Target, a DUF4240 domain-containing protein from Micromonosporaceae: MPQTSRPYRNGVSVQRFWELVEAARVSAVDPADADSVGRRARELLDEMPVDEVAALARAEWELRARSYRVDLWGAAYLINGGCSDDGFEYFRGWLMAQGRDVFERAVADPDTLADVPAVREGLDLEAEDMFGVANSAYWDRTGHAPTDTAVYPRLGALWNFDDEDERRRRLPRLDAVVE

Starting design, a 75-residue minibinder: MRRYYYDRYGRVFYFDERSGRSLSIDRLFRRLEENGVSEDDIIEVLSVLHYLHFEVGAPRSVLEELVEEYLERRR

Folding the sequences together gives this model.
């Protein structure tokens, strides 16, 4: 039988992922702590049917791939005073915990992070407990990642994040705020 | 061809030029190093972990478990 429906369009599953994030934000022990949001999101995921967790993990995987960008890594590097690839994963976890609007603006233009108050205040904007939380919940139940996940893009060559002229050219607003 | 680099905090990360993807390895690198694993062997292990993380989708906690299993077999 058809099969006429497309039960998993990325837009619908991604919307549900952001609903999960919002539910976690409003009920976390400390909503200002992205790791607390991540831990709360994990609790919510653990109460869901496994097929729903799979769909959320696929949506999460798409957002992981969308945010895997050189200029966003450069922003994380500038904000946190350095950024390894695990730091970049944890930074993207923090970014997801900020909610859909902040995430989408930063992915489209990392320089918009200059508008986020937490960026001006601190180093180490990272959330290990938030990054990949849906994938981890799914893996813990099943022993594997869900099928049909988004493919990470090829980054290409990293520009030199320690080069002040490159930073000013690529991320002028962030460069002005973080110094 | 350098395959790993240091951030400003001295933490190690691995960059695979062929895939254009990076995997932070500082905790795993230090764990392997302090147990006497040679640099060539560390690079081999980390290349496998890179594949598992990006292509298979293994969470970092799984990568940590695999490193501990590797070290147990070497003893």
């Amino acid at each position: 039988m058809p099969q006429t429906s497309r039960p998993y369009r990325n837009g619908v599953s991604v919307q549900r992922f952001w609903e999960l994030v919002e539910a976690a934000r409003v009920s976390a022990v400390d909503p200002a702590d992205a790791d607390s949001v991540g831990r709360r999101a994990r609790e919510l995921l653990d109460e869901m049917p496994v097929d729903e967790v799979a769909a959320l993990a696929r949506a999460e995987w798409e957002l992981r791939a969308r945010s895997y960008r050189v200029d966003l890594w450069g922003a994380a590097y500038l904000i946190n005073g350095g950024c390894s690839d695990d730091g970049f994963e944890y930074f993207r976890g923090w970014l997801m915990a900020q909610g859909r609007d902040v995430f989408e603006r930063a992915v489209a233009d990392p320089d918009t992070l200059a508008d986020v108050p937490a960026v001006r205040e601190g180093l180490d904007l990272e959330a290990e407990d938030m990054f990949g939380v849906a994938n981890s919940a799914y893996w813990d139940r099943t022993g594997h990642a869900p099928t049909d996940t988004a493919v990470y893009p090829r980054l290409g060559a990293l520009w030199n994040f320690d080069d002040e002229d490159e930073r000013r050219r690529r991320l002028p607003r962030l460069d002005a705020v973080v110094e | 061809m350098r395959r790993y680099y240091y951030d400003r905090y001295g933490r190690v990360f691995y960059f695979d030029e062929r895939s254009g993807r990076s995997l932070s390895i500082d905790r795993l690198f230090r764990r392997l190093e302090e147990n006497g694993v040679s640099e060539d062997d560390i690079i081999e292990v980390l290349s496998v972990l890179h594949y598992l993380h990006f292509e298979v989708g293994a969470p970092r906690s799984v990568l940590e478990e695999l490193v501990e299993e590797y070290l147990e077999r070497r003893r």

The site on the target combines aromatic residues (Y68, W73, Y77, Y90, W139, Y152), an acidic patch (D85, D86, E89) and two loop stretches, G81 to S84 and Y152 to D162. The starting binder lays its third strand along target Y68 and D85. Its second helix reaches target E89 and Y152, and the following loop and third helix cover target W139. Every structure and effect here is computed, and none comes from a binding experiment.

Each mutant is compared with the parent sequence, meaning the best design up to that point. Mutations are always in the binder, and the residues they are said to touch are the target's.

The first mutant combines Y9->F, G57->I and R60->V. Y9, in a loop, rests on target G81, and the backbone of loop residue G57 hydrogen-bonds to N135. R60, in helix 3, lies against D86 and Y90 and forms a salt bridge with E89. Predicted affinity is lower, and the complex has no reliable pose. Losing the positive charge or crowding the loop could each be responsible.

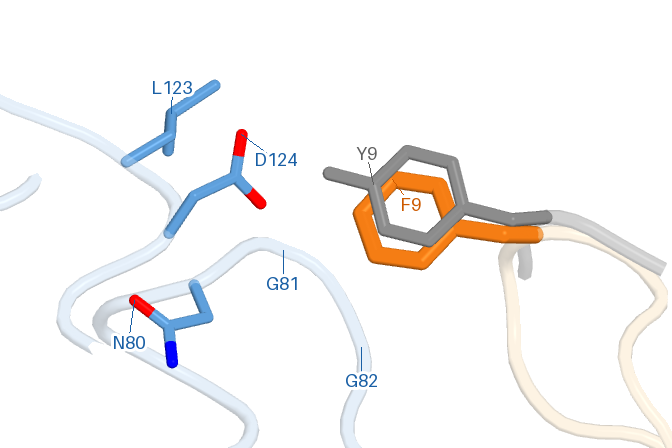
Y9->F overlaid on the parent's pose near target N80, G81 and G82, with the old side chain gray, the new one orange and target residues blue. In every panel, a dashed line is a polar contact in that particular model; the description keeps to bonds found in a majority of the models.

R18->W, G57->I and P59->T alter two loops. R18 and G57 make backbone hydrogen bonds to target R154 and N135 respectively, while P59 sits against W139. This mutant has lower predicted affinity and cannot be placed with confidence. Replacing both a glycine and a proline may reshape the loop covering W139, though R18->W could also contribute.

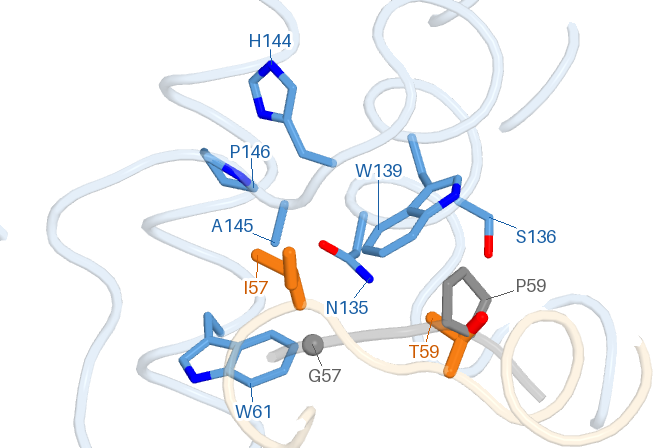
G57->I and P59->T overlaid on the parent's pose near target N135 and W139.

S24->K, H53->Y and V62->W each bring in a larger side chain. S24 in strand 3 hydrogen-bonds to target D85 and D86, H53 in helix 2 hydrogen-bonds to E89, and V62 in helix 3 touches W139. Predicted affinity comes out lower, with no dependable binding geometry. Crowding is plausible, but it cannot be traced to one position.

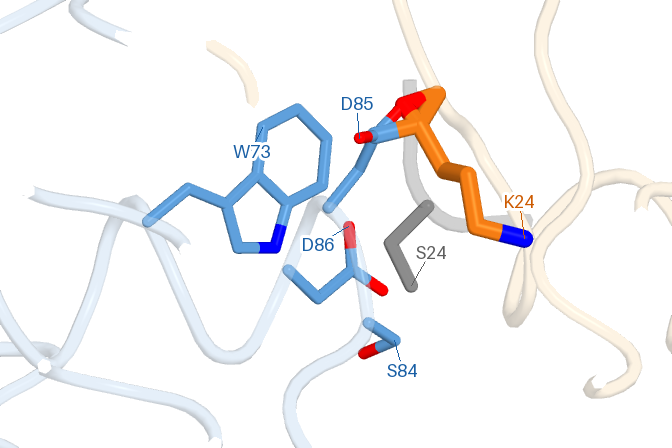
S24->K beside target W73, S84, D85 and D86.

S19->E and G20->M sit at the entry to strand 3. S19 only grazes target R154, and G20 brushes Y68, R154 and L155. The pair gives lower predicted affinity and an uncertain placement. Such light contacts explain little, although a glycine here may allow a turn that methionine resists.

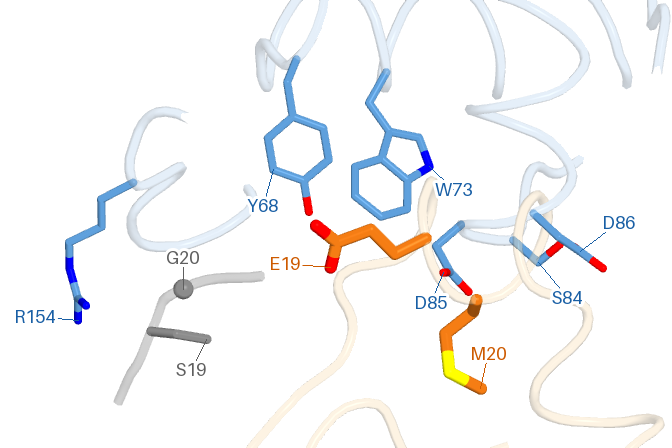
S19->E and G20->M overlaid on the parent's pose near target Y68, D85 and R154.

Another mutant carries R8->E, F13->W and R27->E. Loop residue R8 touches target G81, F13 in strand 2 touches S84, and R27 in helix 1 pairs with E128. Predicted affinity is lower, and no trustworthy pose emerges. A glutamate at 27 would be expected to repel E128, but its effect is not separated from the other two.

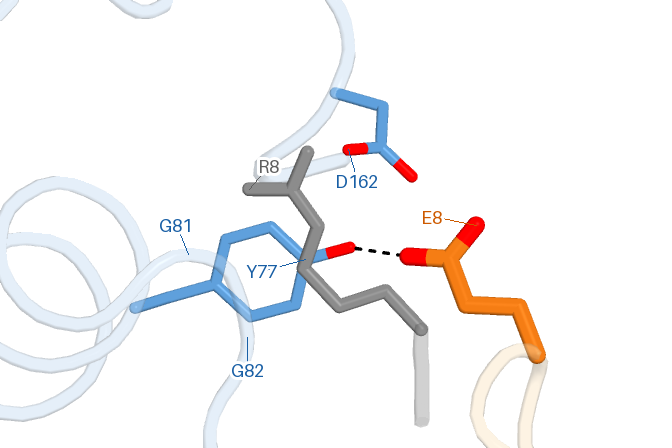
R8->E near target Y77, G81, G82 and D162.

R8->Y and P59->V replace residues that lie on target G81 and W139 respectively. The result is lower predicted affinity, with the binder's position unresolved. Valine is hydrophobic but lacks the ring with which proline restrains the backbone, which may matter in this loop. The tyrosine could equally be the cause.

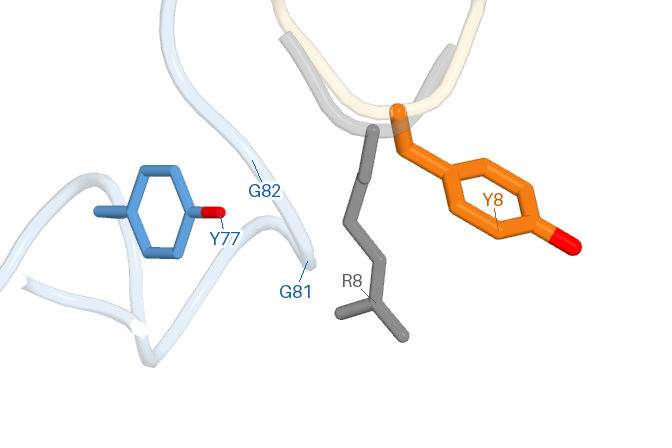
R8->Y overlaid on the parent's pose near target Y77, G81 and G82.

R8->E is next paired with A58->W. In the parent sequence, R8 meets target G81 and the small loop residue A58 meets W139. Predicted affinity is again lower, without a credible pose. There may be too little room for a second indole beside W139, though the charge reversal confounds that reading.

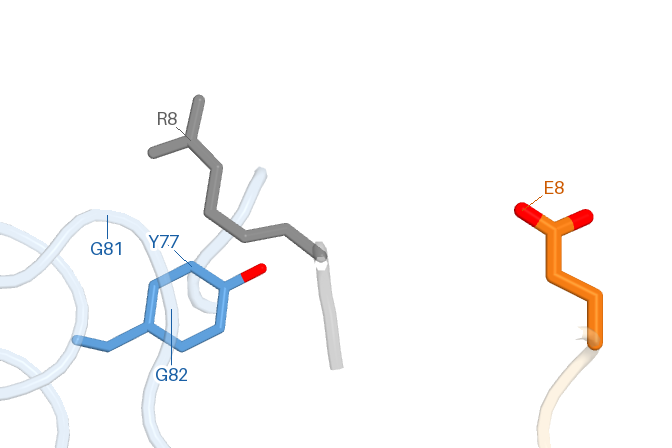
R8->E overlaid on the parent's pose near target Y77, G81 and G82.

D7->G, F13->L and P59->I come together. D7 in strand 1 skims target S84, F13 rests on that same serine, and P59 rests on W139. The mutant is lower in predicted affinity and has no well-defined placement. Glycine may loosen the strand, and losing the proline may loosen the loop over W139, but neither idea is tested alone.

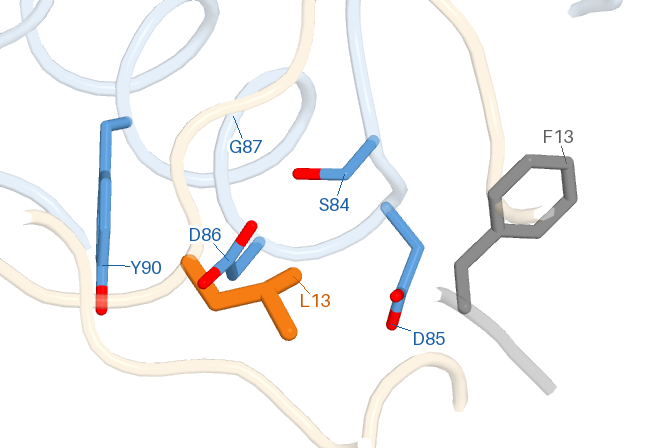
F13->L overlaid on the parent's pose near target S84, D85 and D86.

R60->K is a single mutation of the arginine that lies against target D86 and Y90 and pairs with E89. Predicted affinity is about the same. The lysine forms salt bridges with both D86 and E89 but gives up Y90, and binder H53 no longer presses against E89. Positive charge seems to matter more here than the particular shape of arginine. The mutation is not kept.

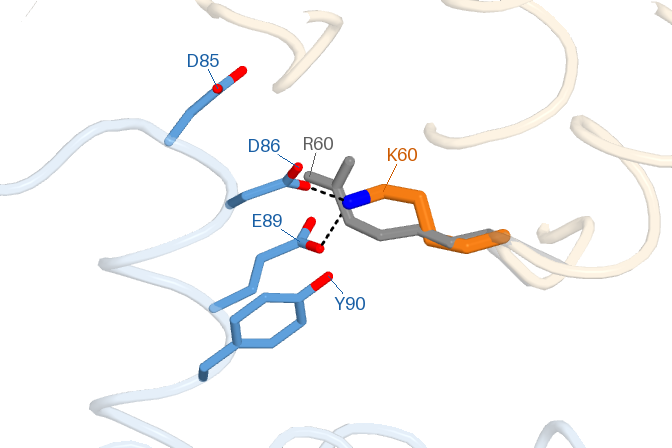
R60->K among target D85, D86, E89 and Y90.

R18->M removes a charge from a loop residue whose backbone hydrogen-bonds to target R154. Predicted affinity hardly moves. Methionine makes the same bond, as expected for a contact that does not use the side chain. The parent sequence stays as it is.

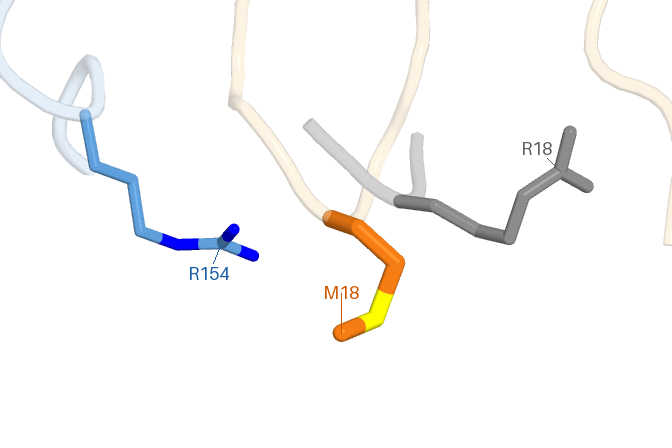
R18->M beside target R154.

R8->D puts a short acid in place of the arginine lying on target G81. Predicted affinity is higher, and this mutant becomes the parent sequence. D8 sits near target D162, a like charge, and binder R21 gains contact with Y68. Binder R27 loses its salt bridge to E128, while H53 and R60 lose their packing against E89 and Y90 respectively. These contacts do not explain the gain. Both mutants with glutamate here carried other mutations, so they cannot show whether any acid would do.

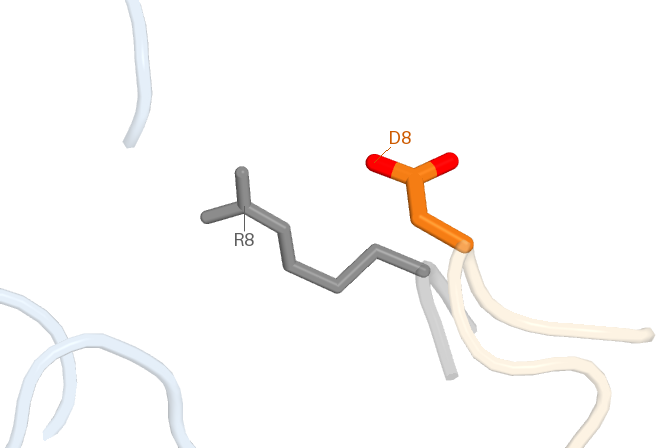
R8->D, with the old binder overlaid on the new pose and no target residue near enough to draw.

A58->K and R60->E change the alanine on target W139 and the arginine that now pairs with D85 and E89 and touches D86. Predicted affinity is much lower, and no reliable pose remains. Glutamate would face three acidic residues, so repulsion is a likely cause, consistent with lysine being tolerated at 60. The long side chain at 58 may add to the loss.

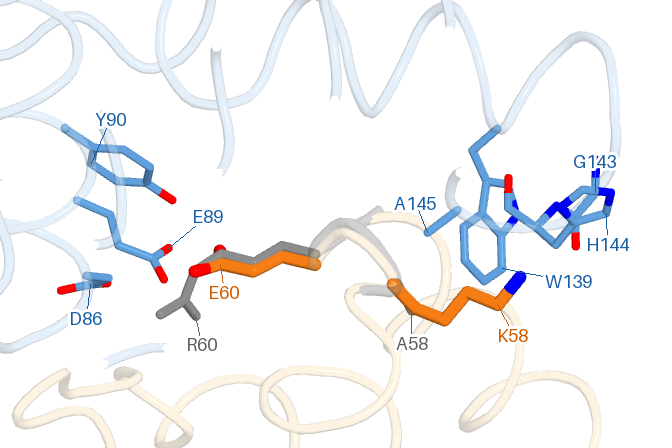
A58->K and R60->E overlaid on the parent's pose near target D86, E89, Y90 and W139.

S24->F replaces the serine that hydrogen-bonds to target D85 and D86. There is little change in predicted affinity. The phenylalanine finds no steady partner and the binder shifts. Binder E17 and R18 lose their backbone bonds to R154 and R21 leaves Y68, while H53 settles back against E89. The interface appears able to rearrange around the ring at little net cost. The mutation is not carried forward.

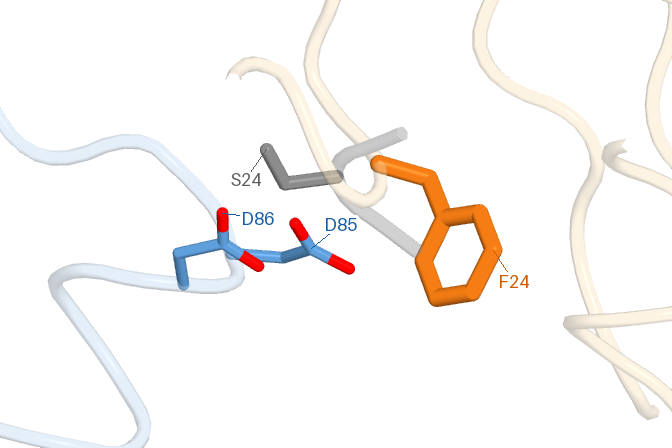
S24->F beside target D85 and D86.

G57->I is now made alone, at the glycine whose backbone bonds to target N135. Predicted affinity is far lower, and the binder cannot be positioned with any certainty. Glycine can adopt backbone angles that a branched residue cannot, and it needs almost no room; either property may be required here. This mutation could by itself account for the two earlier losses that included it.

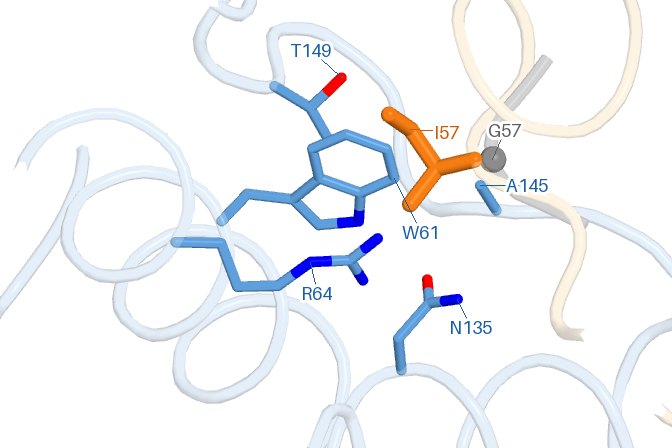
G57->I overlaid on the parent's pose near target W61, R64, N135 and A145.

R11->D and I25->S lie at the edge of the interface. R11 in strand 2 just reaches target S84, and loop residue I25 has no steady partner. The pair yields higher predicted affinity, and both mutations enter the parent sequence. D11 makes no lasting contact and S25 only brushes D86. Elsewhere, binder R27 regains its salt bridge to E128, and H53 and R60 lie against E89 and Y90 again, while R21 leaves Y68 and S24 leaves D86. The benefit is probably indirect, and neither mutation can be credited alone.

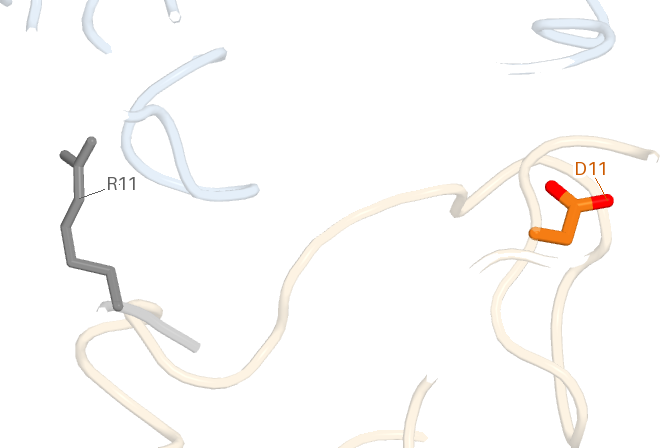
R11->D, with the old binder overlaid on the new pose and no target residue near enough to draw.

The next mutant has F13->M, S22->A and S61->R. In the current parent sequence, F13 and helix 3 residue S61 have no consistent contacts, and S22 in strand 3 grazes target D85. Predicted affinity is essentially unchanged. M13 touches target W73, A22 lies against W73 and D85 and makes a backbone bond to Y68, and R61 pairs with D140. Binder R21 and R60 also pick up Y68 and D85 respectively. More contacts do not necessarily mean tighter predicted binding, and the three mutations are dropped.

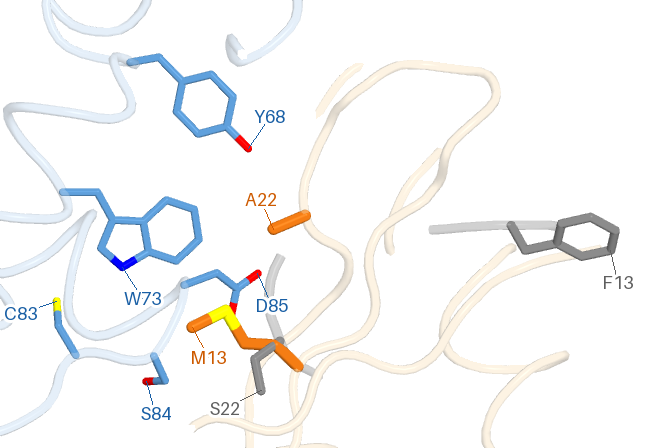
F13->M and S22->A near target Y68, W73, S84 and D85, with the old binder overlaid on the new pose.

D26->I, A58->M and V62->I introduce larger hydrophobic side chains. Loop residue D26 sits close to the like charges of target D85 and D86, while A58 and V62 both rest on W139. Predicted affinity is lower. The binder shifts, with I26 touching S84 and making a backbone bond to D86. M58 stays on W139, but I62 barely reaches it. Extra bulk around the tryptophan may outweigh any relief of charge repulsion, though the effects are not separable.

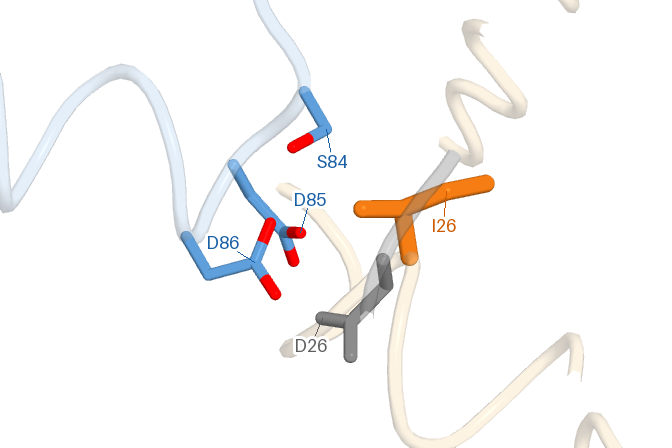
D26->I beside target S84, D85 and D86.

Y6->E, Y9->F and S22->N are made together. Y6 in strand 1 and Y9 have no steady contacts in this parent sequence, and S22 lightly touches target D85. Predicted affinity is higher, and all three are kept. E6 has no steady partner, but F9 nestles against target Y77, G81 and G82. N22 hydrogen-bonds to the backbone of G156 and touches L158. Binder F13 also reaches L158, and R21 adds a bond to the backbone of P153 and contact with R154. Closer engagement of both target loops probably explains the gain, although no mutation is isolated. Y9->F also appeared in the first mutant, whose loss may instead reflect G57->I or R60->V.

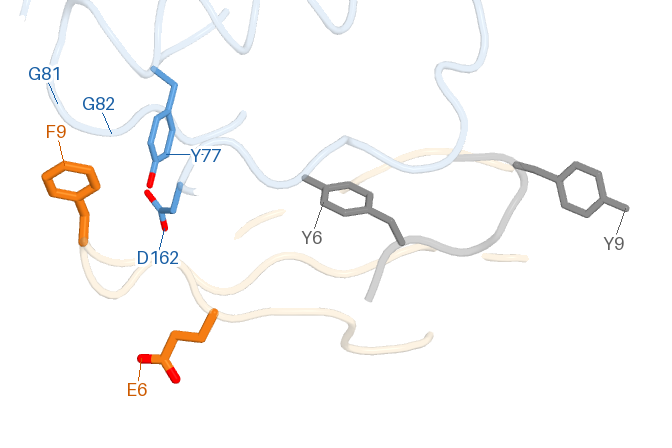
Y6->E and Y9->F near target Y77, G81, G82 and D162, with the old binder overlaid on the new pose.

That mutant is the best design overall, with far higher predicted affinity than the start and a confidently modelled interface. It carries Y6->E, R8->D, Y9->F, R11->D, S22->N and I25->S.

Final sequence: MRRYYEDDFGDVFYFDERSGRNLSSDRLFRRLEENGVSEDDIIEVLSVLHYLHFEVGAPRSVLEELVEEYLERRR

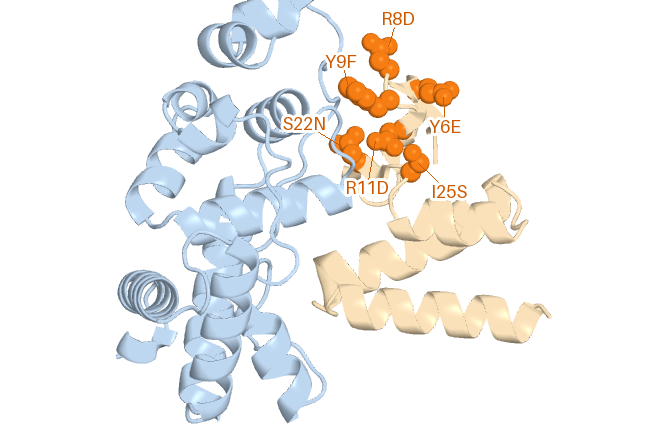
The final complex, with the target pale blue, the binder pale orange and side chains that differ from the start shown as orange spheres.

The predictions favor a binder that keeps G57 bonded to target N135 and covers target W139 with the compact A58, P59 and V62. Only the glycine is tested alone, but every mutant that alters one of these four has lower predicted affinity. Across the acidic patch, they favor arginine or lysine at binder position 60. In the best design, binder H53 also bonds to target E89, and binder R27 reaches target Y90 and E128.

On the sheet side, the favored arrangement has aromatic rings at binder positions 9 and 13, the first against target Y77, G81 and G82 and the second against target W73 and L158. Polar side chains at binder 21 and 22 bond to the backbone of target Y152, P153 and G156. Aspartate is preferred over arginine at binder position 8, for reasons the contacts leave open, while 18 and 24 each tolerate a hydrophobic replacement. The predictions argue most clearly against a branched residue at 57 and, on evidence from combined mutations, against acids at 27 or 60 and extra bulk around target W139.